# Changing an antibody Fv against a putative hydrogenase regulator

The target is a putative iron-only hydrogenase system regulator from Bacillota.

Target sequence: MLFCKGLSAQARRKHIVIILRFCAFTQNLFLLLRRRDLMETRVALIGIIVGNRNESTKLNEILHEYGQYVVGRMGVPYKDKDINVISIIVDAPQDVISALSGKIGMIPEISTKTIYPPMPQ

Starting Fv, numbered sequentially along the heavy (H:) and light (L:) chains, with target residues left unprefixed below: VH: QVQLVQSGAEVKKPGSSVKVSCKASGYTFTDYLMHWVRQAPGQGLEWIGYINPEEGETEYNQNFKDKATITADESTNTAYMELSSLRSEDTAFYFCARIAPGDTYWGQGTTVTVSS VL: DIQLTQSPSSLSASVGDRVTMSCKSSQSLYDERFKTNYLAWYQQKPGKAPKLLIYWASKLQSGVPSRFSGSGSGTDFTLTISSLQPEDIATYYCHQSLSLYTFGGGTKLEIK

Predicted starting complex, target first:
Amino acid sequence: MLFCKGLSAQARRKHIVIILRFCAFTQNLFLLLRRRDLMETRVALIGIIVGNRNESTKLNEILHEYGQYVVGRMGVPYKDKDINVISIIVDAPQDVISALSGKIGMIPEISTKTIYPPMPQ
Amino acid sequence: QVQLVQSGAEVKKPGSSVKVSCKASGYTFTDYLMHWVRQAPGQGLEWIGYINPEEGETEYNQNFKDKATITADESTNTAYMELSSLRSEDTAFYFCARIAPGDTYWGQGTTVTVSS
Amino acid sequence: DIQLTQSPSSLSASVGDRVTMSCKSSQSLYDERFKTNYLAWYQQKPGKAPKLLIYWASKLQSGVPSRFSGSGSGTDFTLTISSLQPEDIATYYCHQSLSLYTFGGGTKLEIK
């Protein structure tokens, strides 16, 4: 993918033809392999409200464990109510989203809700 | 505490069918895939298929598409696997499992014996 | 279909030995989107359900002793027990979850 994207117009014409044929072949093979071998992923928004400061350490450990799937994160401490409000966006296989949500849900004094897109993609 | 409790051992005659149950507790049943795995006596583990209880969506190993039917009942938090047209080769242990990275749980297994 | 080939099929070692076993996949298990290999290792003792040891090729499951480790990427993976203990007598299976689900044939570990 990268060397196909980085092709230079300054390359000699006969080398350009060879490179372009190679890039077309590798892109077609990559798309075929990706389509056949890759599990589908889903985007999910996980809303989290934790009512105890001590639970933030466990939550952060879980989020770090699954960190390769986290697209975005926002957290707001709300000290007047003794809660933390956290929103995370993940893109992951369904079983990963389930594992993440399940581990978070086992934290004492936590409330969590996972929201999915309205349609199959 | 997540638990998967399977139905008891079954002894069946060739040509009949069997339905094994797997009752889940300790989590929201519809949030997770439920897998079924076979292990013939003295043999390795073989993936049969899964169900997503939320929508009833299933996937199967090609070798089991004409043998196994996986269903789920949301009202009882129970997954089922039905094996049809039983042959002696279907004699095995059958496990339900909730398989996910870092978060995997197994039922205790159900023995199915097919003999004439 | 992704096939997993484990070797050796059986292995005998002494308490305290360093033990290694191999799992080879017919296709790469590396997902570039997440920089993750979808390869797990399970331990199964006779009459018991399998137990997860390693996920994502090298991540140790909570509660599993640190003498267990996983390595490898793409198509070649290794499970290592740094100092074999008597309770490690079991059959070990690799498992892929990149495209549907597949178990390897297993490596039976015995103690001399």

All structures and shifts in binding described here are computed predictions, with no measurement to confirm them.

## 1. H:D31R

H:Asp31, in CDR-H1, hydrogen-bonds to Ser98 through its backbone. Arginine here is favored by the calculation, and the mutant becomes the working design. The bond persists and the new residue also packs against Ser98, so added contact or removal of the acid may account for the gain.

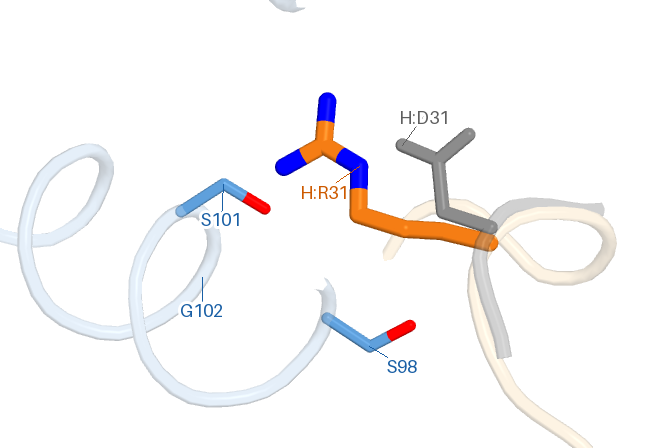
H:D31R near Ser98, Ser101 and Gly102, with the old side chain gray, the new one orange and target residues blue. The close-ups each come from a single predicted structure, whose polar contacts are dashed; a bond that most other predictions lack is treated as absent in the text.

## 2. L:Y38H

In CDR-L1, L:Tyr38 rests against Met39 and hydrogen-bonds to Tyr69. The histidine mutant underperforms in silico and is set aside. Although other light-chain residues gain contacts, L:His38 makes no lasting one, probably because its smaller ring cannot reach tyrosine's partners.

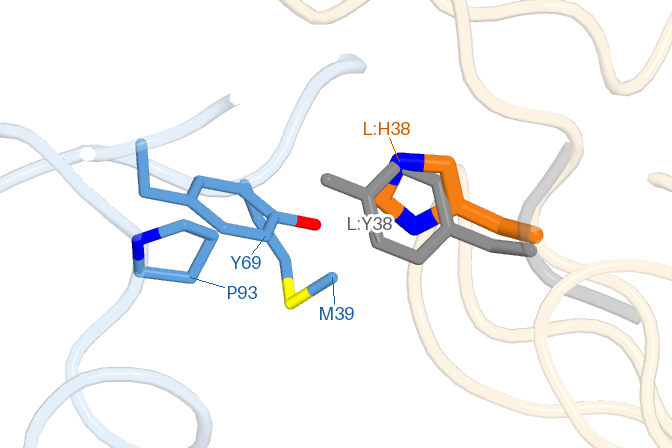
L:Y38H with Met39, Tyr69 and Pro93.

## 3. H:P101L

H:Pro101 of CDR-H3 packs against Asp95 and Val96, and its backbone bonds to Tyr66. Leucine is predicted to be highly damaging, so proline stays. The replacement only grazes the target, and neighboring H:Gly102 loses its bond to Lys103. Proline's rigid ring may hold the loop in the shape these backbone bonds need.

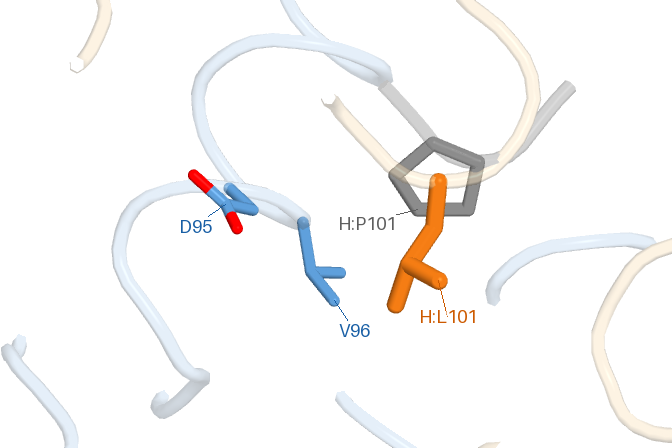
H:P101L beside Asp95 and Val96.

## 4. L:F34Y + L:L98F

L:Phe34, in CDR-L1, lies against Thr41, Tyr69 and Asp91, while L:Leu98, in CDR-L3, only brushes Met39. Together the changes are predicted to be beneficial, and both enter the working design.

L:Tyr34 packs against Thr41, Gln68 and Tyr69 and hydrogen-bonds to the Asp91 backbone. L:Phe98 covers Asp37, Leu38 and Met39, where a broad ring plausibly suits the greasy leucine and methionine. This mutant alone cannot show which change matters more.

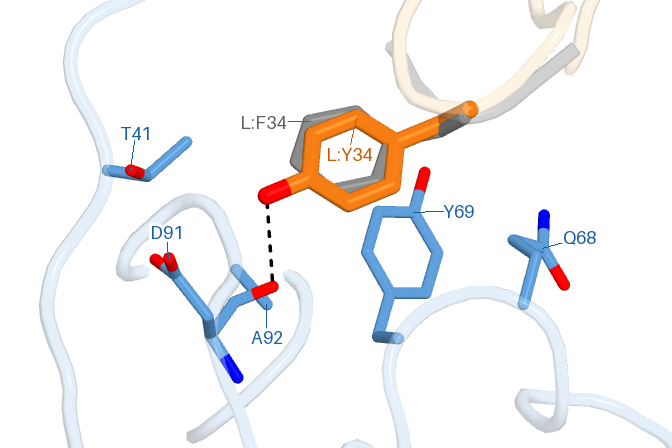
L:F34Y among Thr41, Gln68, Tyr69, Asp91 and Ala92.

## 5. L:Y38R

L:Tyr38 now packs against both Met39 and Tyr69, keeping its hydrogen bond to the latter. Arginine is strongly disfavored by the calculation and is dropped. It forms a salt bridge with Asp95, but the tyrosine's contacts vanish and the Fv shifts on the target. The charge pair seems a poor substitute for a well-seated aromatic ring.

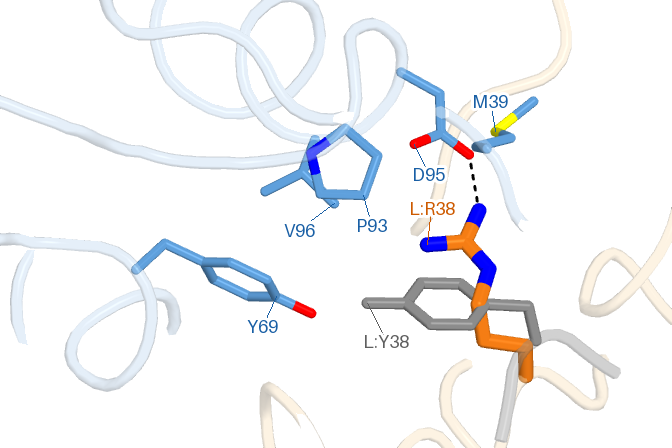
L:Y38R with Met39, Tyr69, Pro93, Asp95 and Val96.

## 6. L:R33W

L:Arg33, in CDR-L1, leans on Leu38 and hydrogen-bonds to the Met39 backbone. With tryptophan, the mutant underperforms badly in silico, leaving the working design unchanged. The model finds no reliable placement for the Fv, so new contacts cannot be read. A rigid indole may be unable to copy arginine's flexible reach to the backbone.

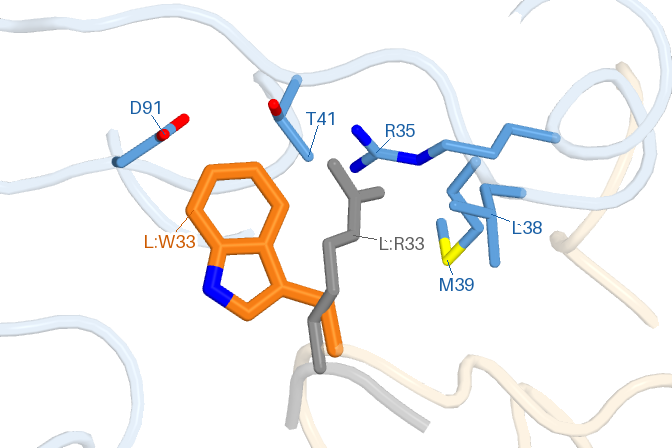
L:R33W, overlaid on the earlier design's pose, near Arg35, Leu38, Met39, Thr41 and Asp91.

## 7. H:Y32W + H:E55M

H:Tyr32 of CDR-H1 covers Ser98, Ala99 and Gly102, and H:Glu55 of CDR-H2 forms a salt bridge with Arg42. The pair of changes is predicted to be deleterious, and neither is kept.

Tryptophan touches the same residues as tyrosine, while methionine merely packs against Arg42. H:Arg31 and H:Asp103 also lose packing. The missing salt bridge or the bulkier ring could be responsible, but their effects are not separated.

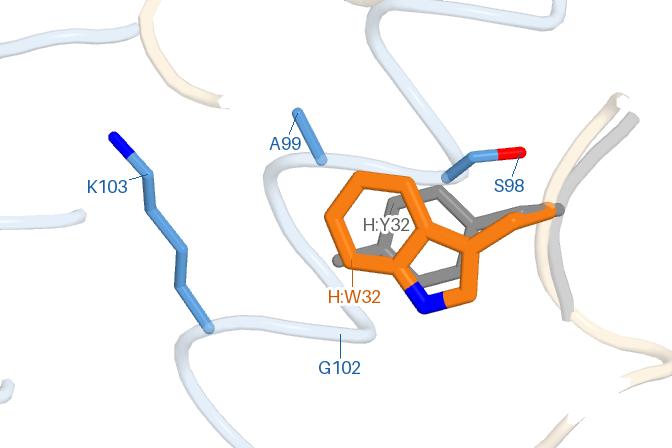
H:Y32W with Ser98, Ala99, Gly102 and Lys103.

## 8. L:E32S

L:Glu32, in CDR-L1, has no persistent contact with the target. Serine is predicted to be advantageous and joins the working design. It only skims Leu38, so the contacts do not explain the result. Shedding a negative charge near the interface is one possibility.

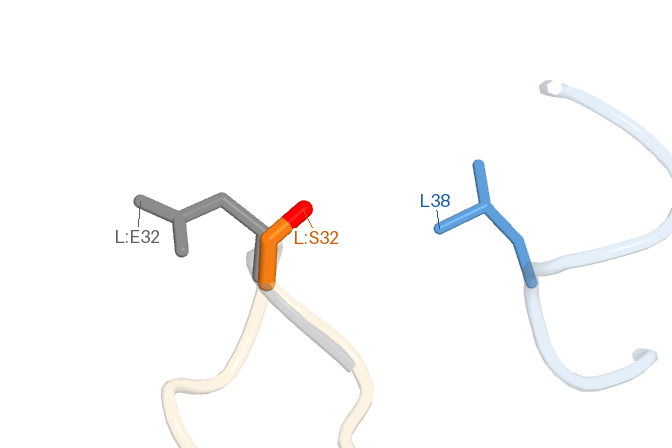
L:E32S next to Leu38.

## 9. L:Y101R

L:Tyr101 of CDR-L3 hydrogen-bonds to Asp95. The calculation disfavors arginine, and tyrosine is retained. L:Arg101 does form a salt bridge with Asp95, but this may not repay the cost of stripping water from a charged side chain and fixing it in place.

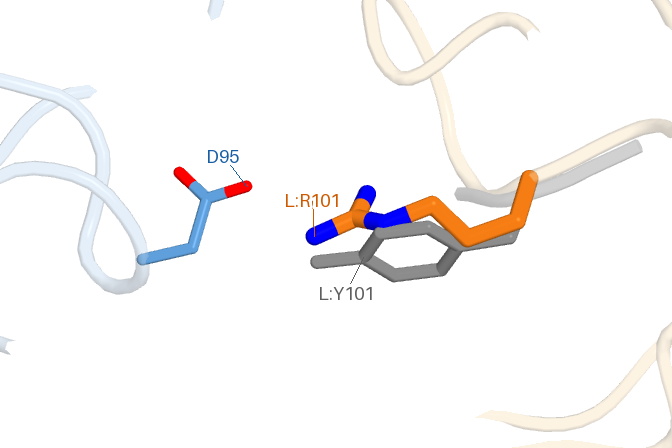
L:Y101R facing Asp95.

## 10. H:R31T

H:Arg31 bonds to Ser98 through its backbone and at this stage packs against Ser101. The threonine mutant outperforms the working design in silico and replaces it. H:Thr31 keeps the bond and packs against both serines, although H:Tyr32 loses a hydrogen bond to the Ser98 backbone. Arginine's earlier gain therefore probably owes more to packing, or to losing aspartate, than to positive charge.

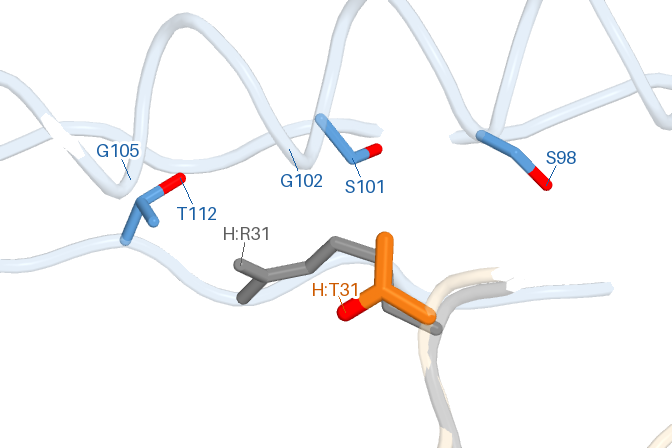
H:R31T with Ser98, Ser101, Gly102, Gly105 and Thr112.

## 11. L:Y38D

In the working design, L:Tyr38 touches Met39 and Pro93 and still bonds to Tyr69. Aspartate is predicted to be severely deleterious and is not adopted. No dependable model of the complex emerges. Like histidine and arginine, this short acid presumably cannot supply tyrosine's combination of nonpolar surface and a far-reaching hydroxyl.

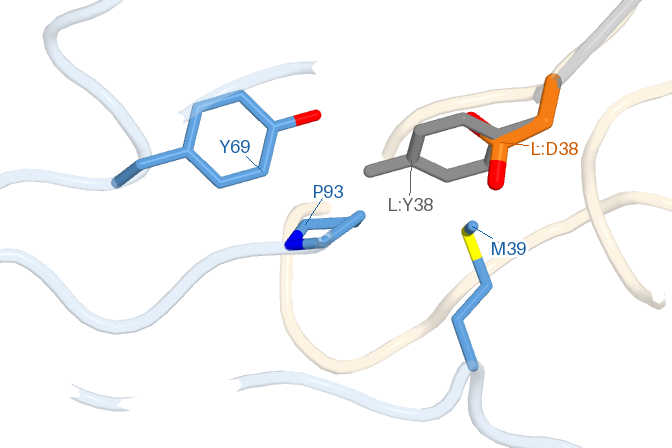
L:Y38D, superimposed on the earlier design's pose, with Met39, Tyr69 and Pro93.

## 12. H:G102L

H:Gly102, in CDR-H3, makes a backbone hydrogen bond to Lys103. Leucine is heavily disfavored by the calculation, so glycine remains. The new side chain packs against Glu65 and Tyr66, but the Lys103 bond disappears, as does the bond from framework residue L:Tyr55 to Glu65. The added bulk likely crowds out these polar contacts.

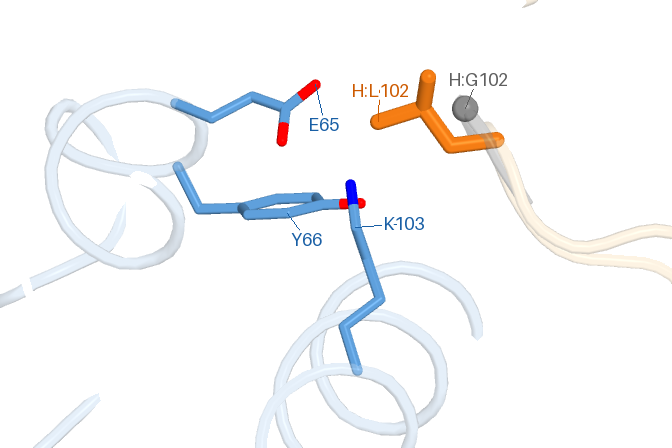
H:G102L among Glu65, Tyr66 and Lys103.

## 13. L:Y34F

L:Tyr34 packs against Thr41, Gln68 and Tyr69 and bonds to the Asp91 backbone. Returning to phenylalanine is predicted to be neutral, and the working design keeps tyrosine. The ring still meets Thr41 and Tyr69, the Asp91 bond is gone, and L:Thr36 gains a bond to Gln68. The hydroxyl thus appears dispensable, suggesting that L:L98F supplies most of the gain in mutant 4.

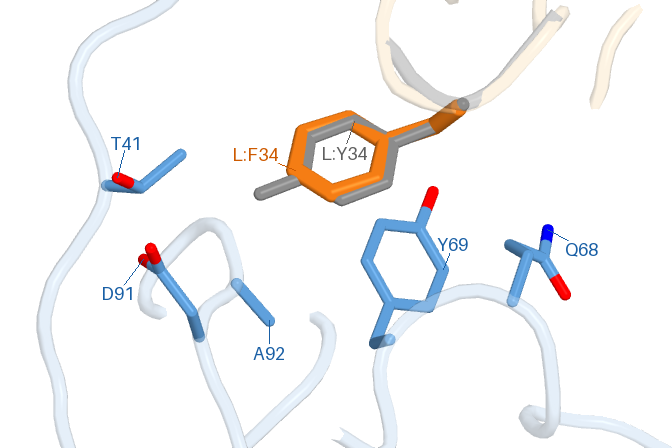
L:Y34F with Thr41, Gln68, Tyr69, Asp91 and Ala92.

## 14. L:F98Y

L:Phe98 lies across Asp37, Leu38 and Met39. Tyrosine is predicted to be tolerated, with no clear gain or loss, so phenylalanine stays. L:Tyr98 packs against Met39 and bonds to the Asp37 backbone, while L:Asp31 loses its contacts with Leu38 and Met39. The new bond and the lost contacts may roughly cancel.

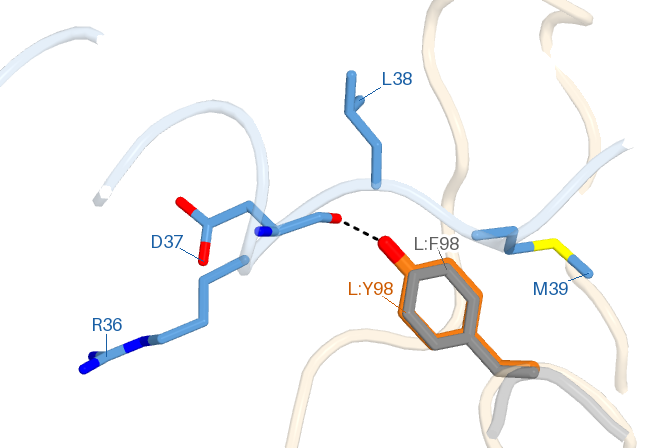
L:F98Y beside Arg36, Asp37, Leu38 and Met39.

## The resulting design and what the target wants

The best design overall is mutant 10, carrying H:D31T + L:E32S + L:F34Y + L:L98F. It far outperforms the starting Fv in silico, and its interface is modelled with confidence.

Final sequence: VH: QVQLVQSGAEVKKPGSSVKVSCKASGYTFTTYLMHWVRQAPGQGLEWIGYINPEEGETEYNQNFKDKATITADESTNTAYMELSSLRSEDTAFYFCARIAPGDTYWGQGTTVTVSS VL: DIQLTQSPSSLSASVGDRVTMSCKSSQSLYDSRYKTNYLAWYQQKPGKAPKLLIYWASKLQSGVPSRFSGSGSGTDFTLTISSLQPEDIATYYCHQSFSLYTFGGGTKLEIK

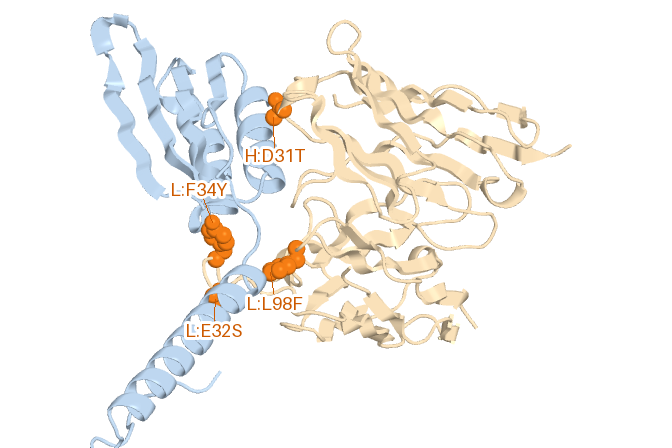
The whole final complex, with the target pale blue, the binder pale orange and side chains that differ from the start as orange spheres.

The predictions favor light-chain aromatics over the surface formed by Leu38, Met39, Thr41, Tyr69 and Pro93. Tyrosine is preferred at L:38, while phenylalanine or tyrosine serves at L:34 and L:98. Nearby, they favor keeping L:Arg33 for the Met39 backbone and L:Tyr101 for Asp95, with serine over glutamate at L:32.

On the heavy chain, they favor compact threonine at H:31, against the helix bearing Ser98 and Ser101. H:Pro101 and H:Gly102 are best preserved, with their backbone bonds to Tyr66 and Lys103. H:Tyr32 and the H:Glu55 salt bridge to Arg42 are also worth keeping, though they are only tested together.

The predictions argue against leucine at H:101 or H:102, tryptophan at L:33, histidine or aspartate at L:38, and trading either L:Tyr38 or L:Tyr101 for an arginine that pairs with Asp95.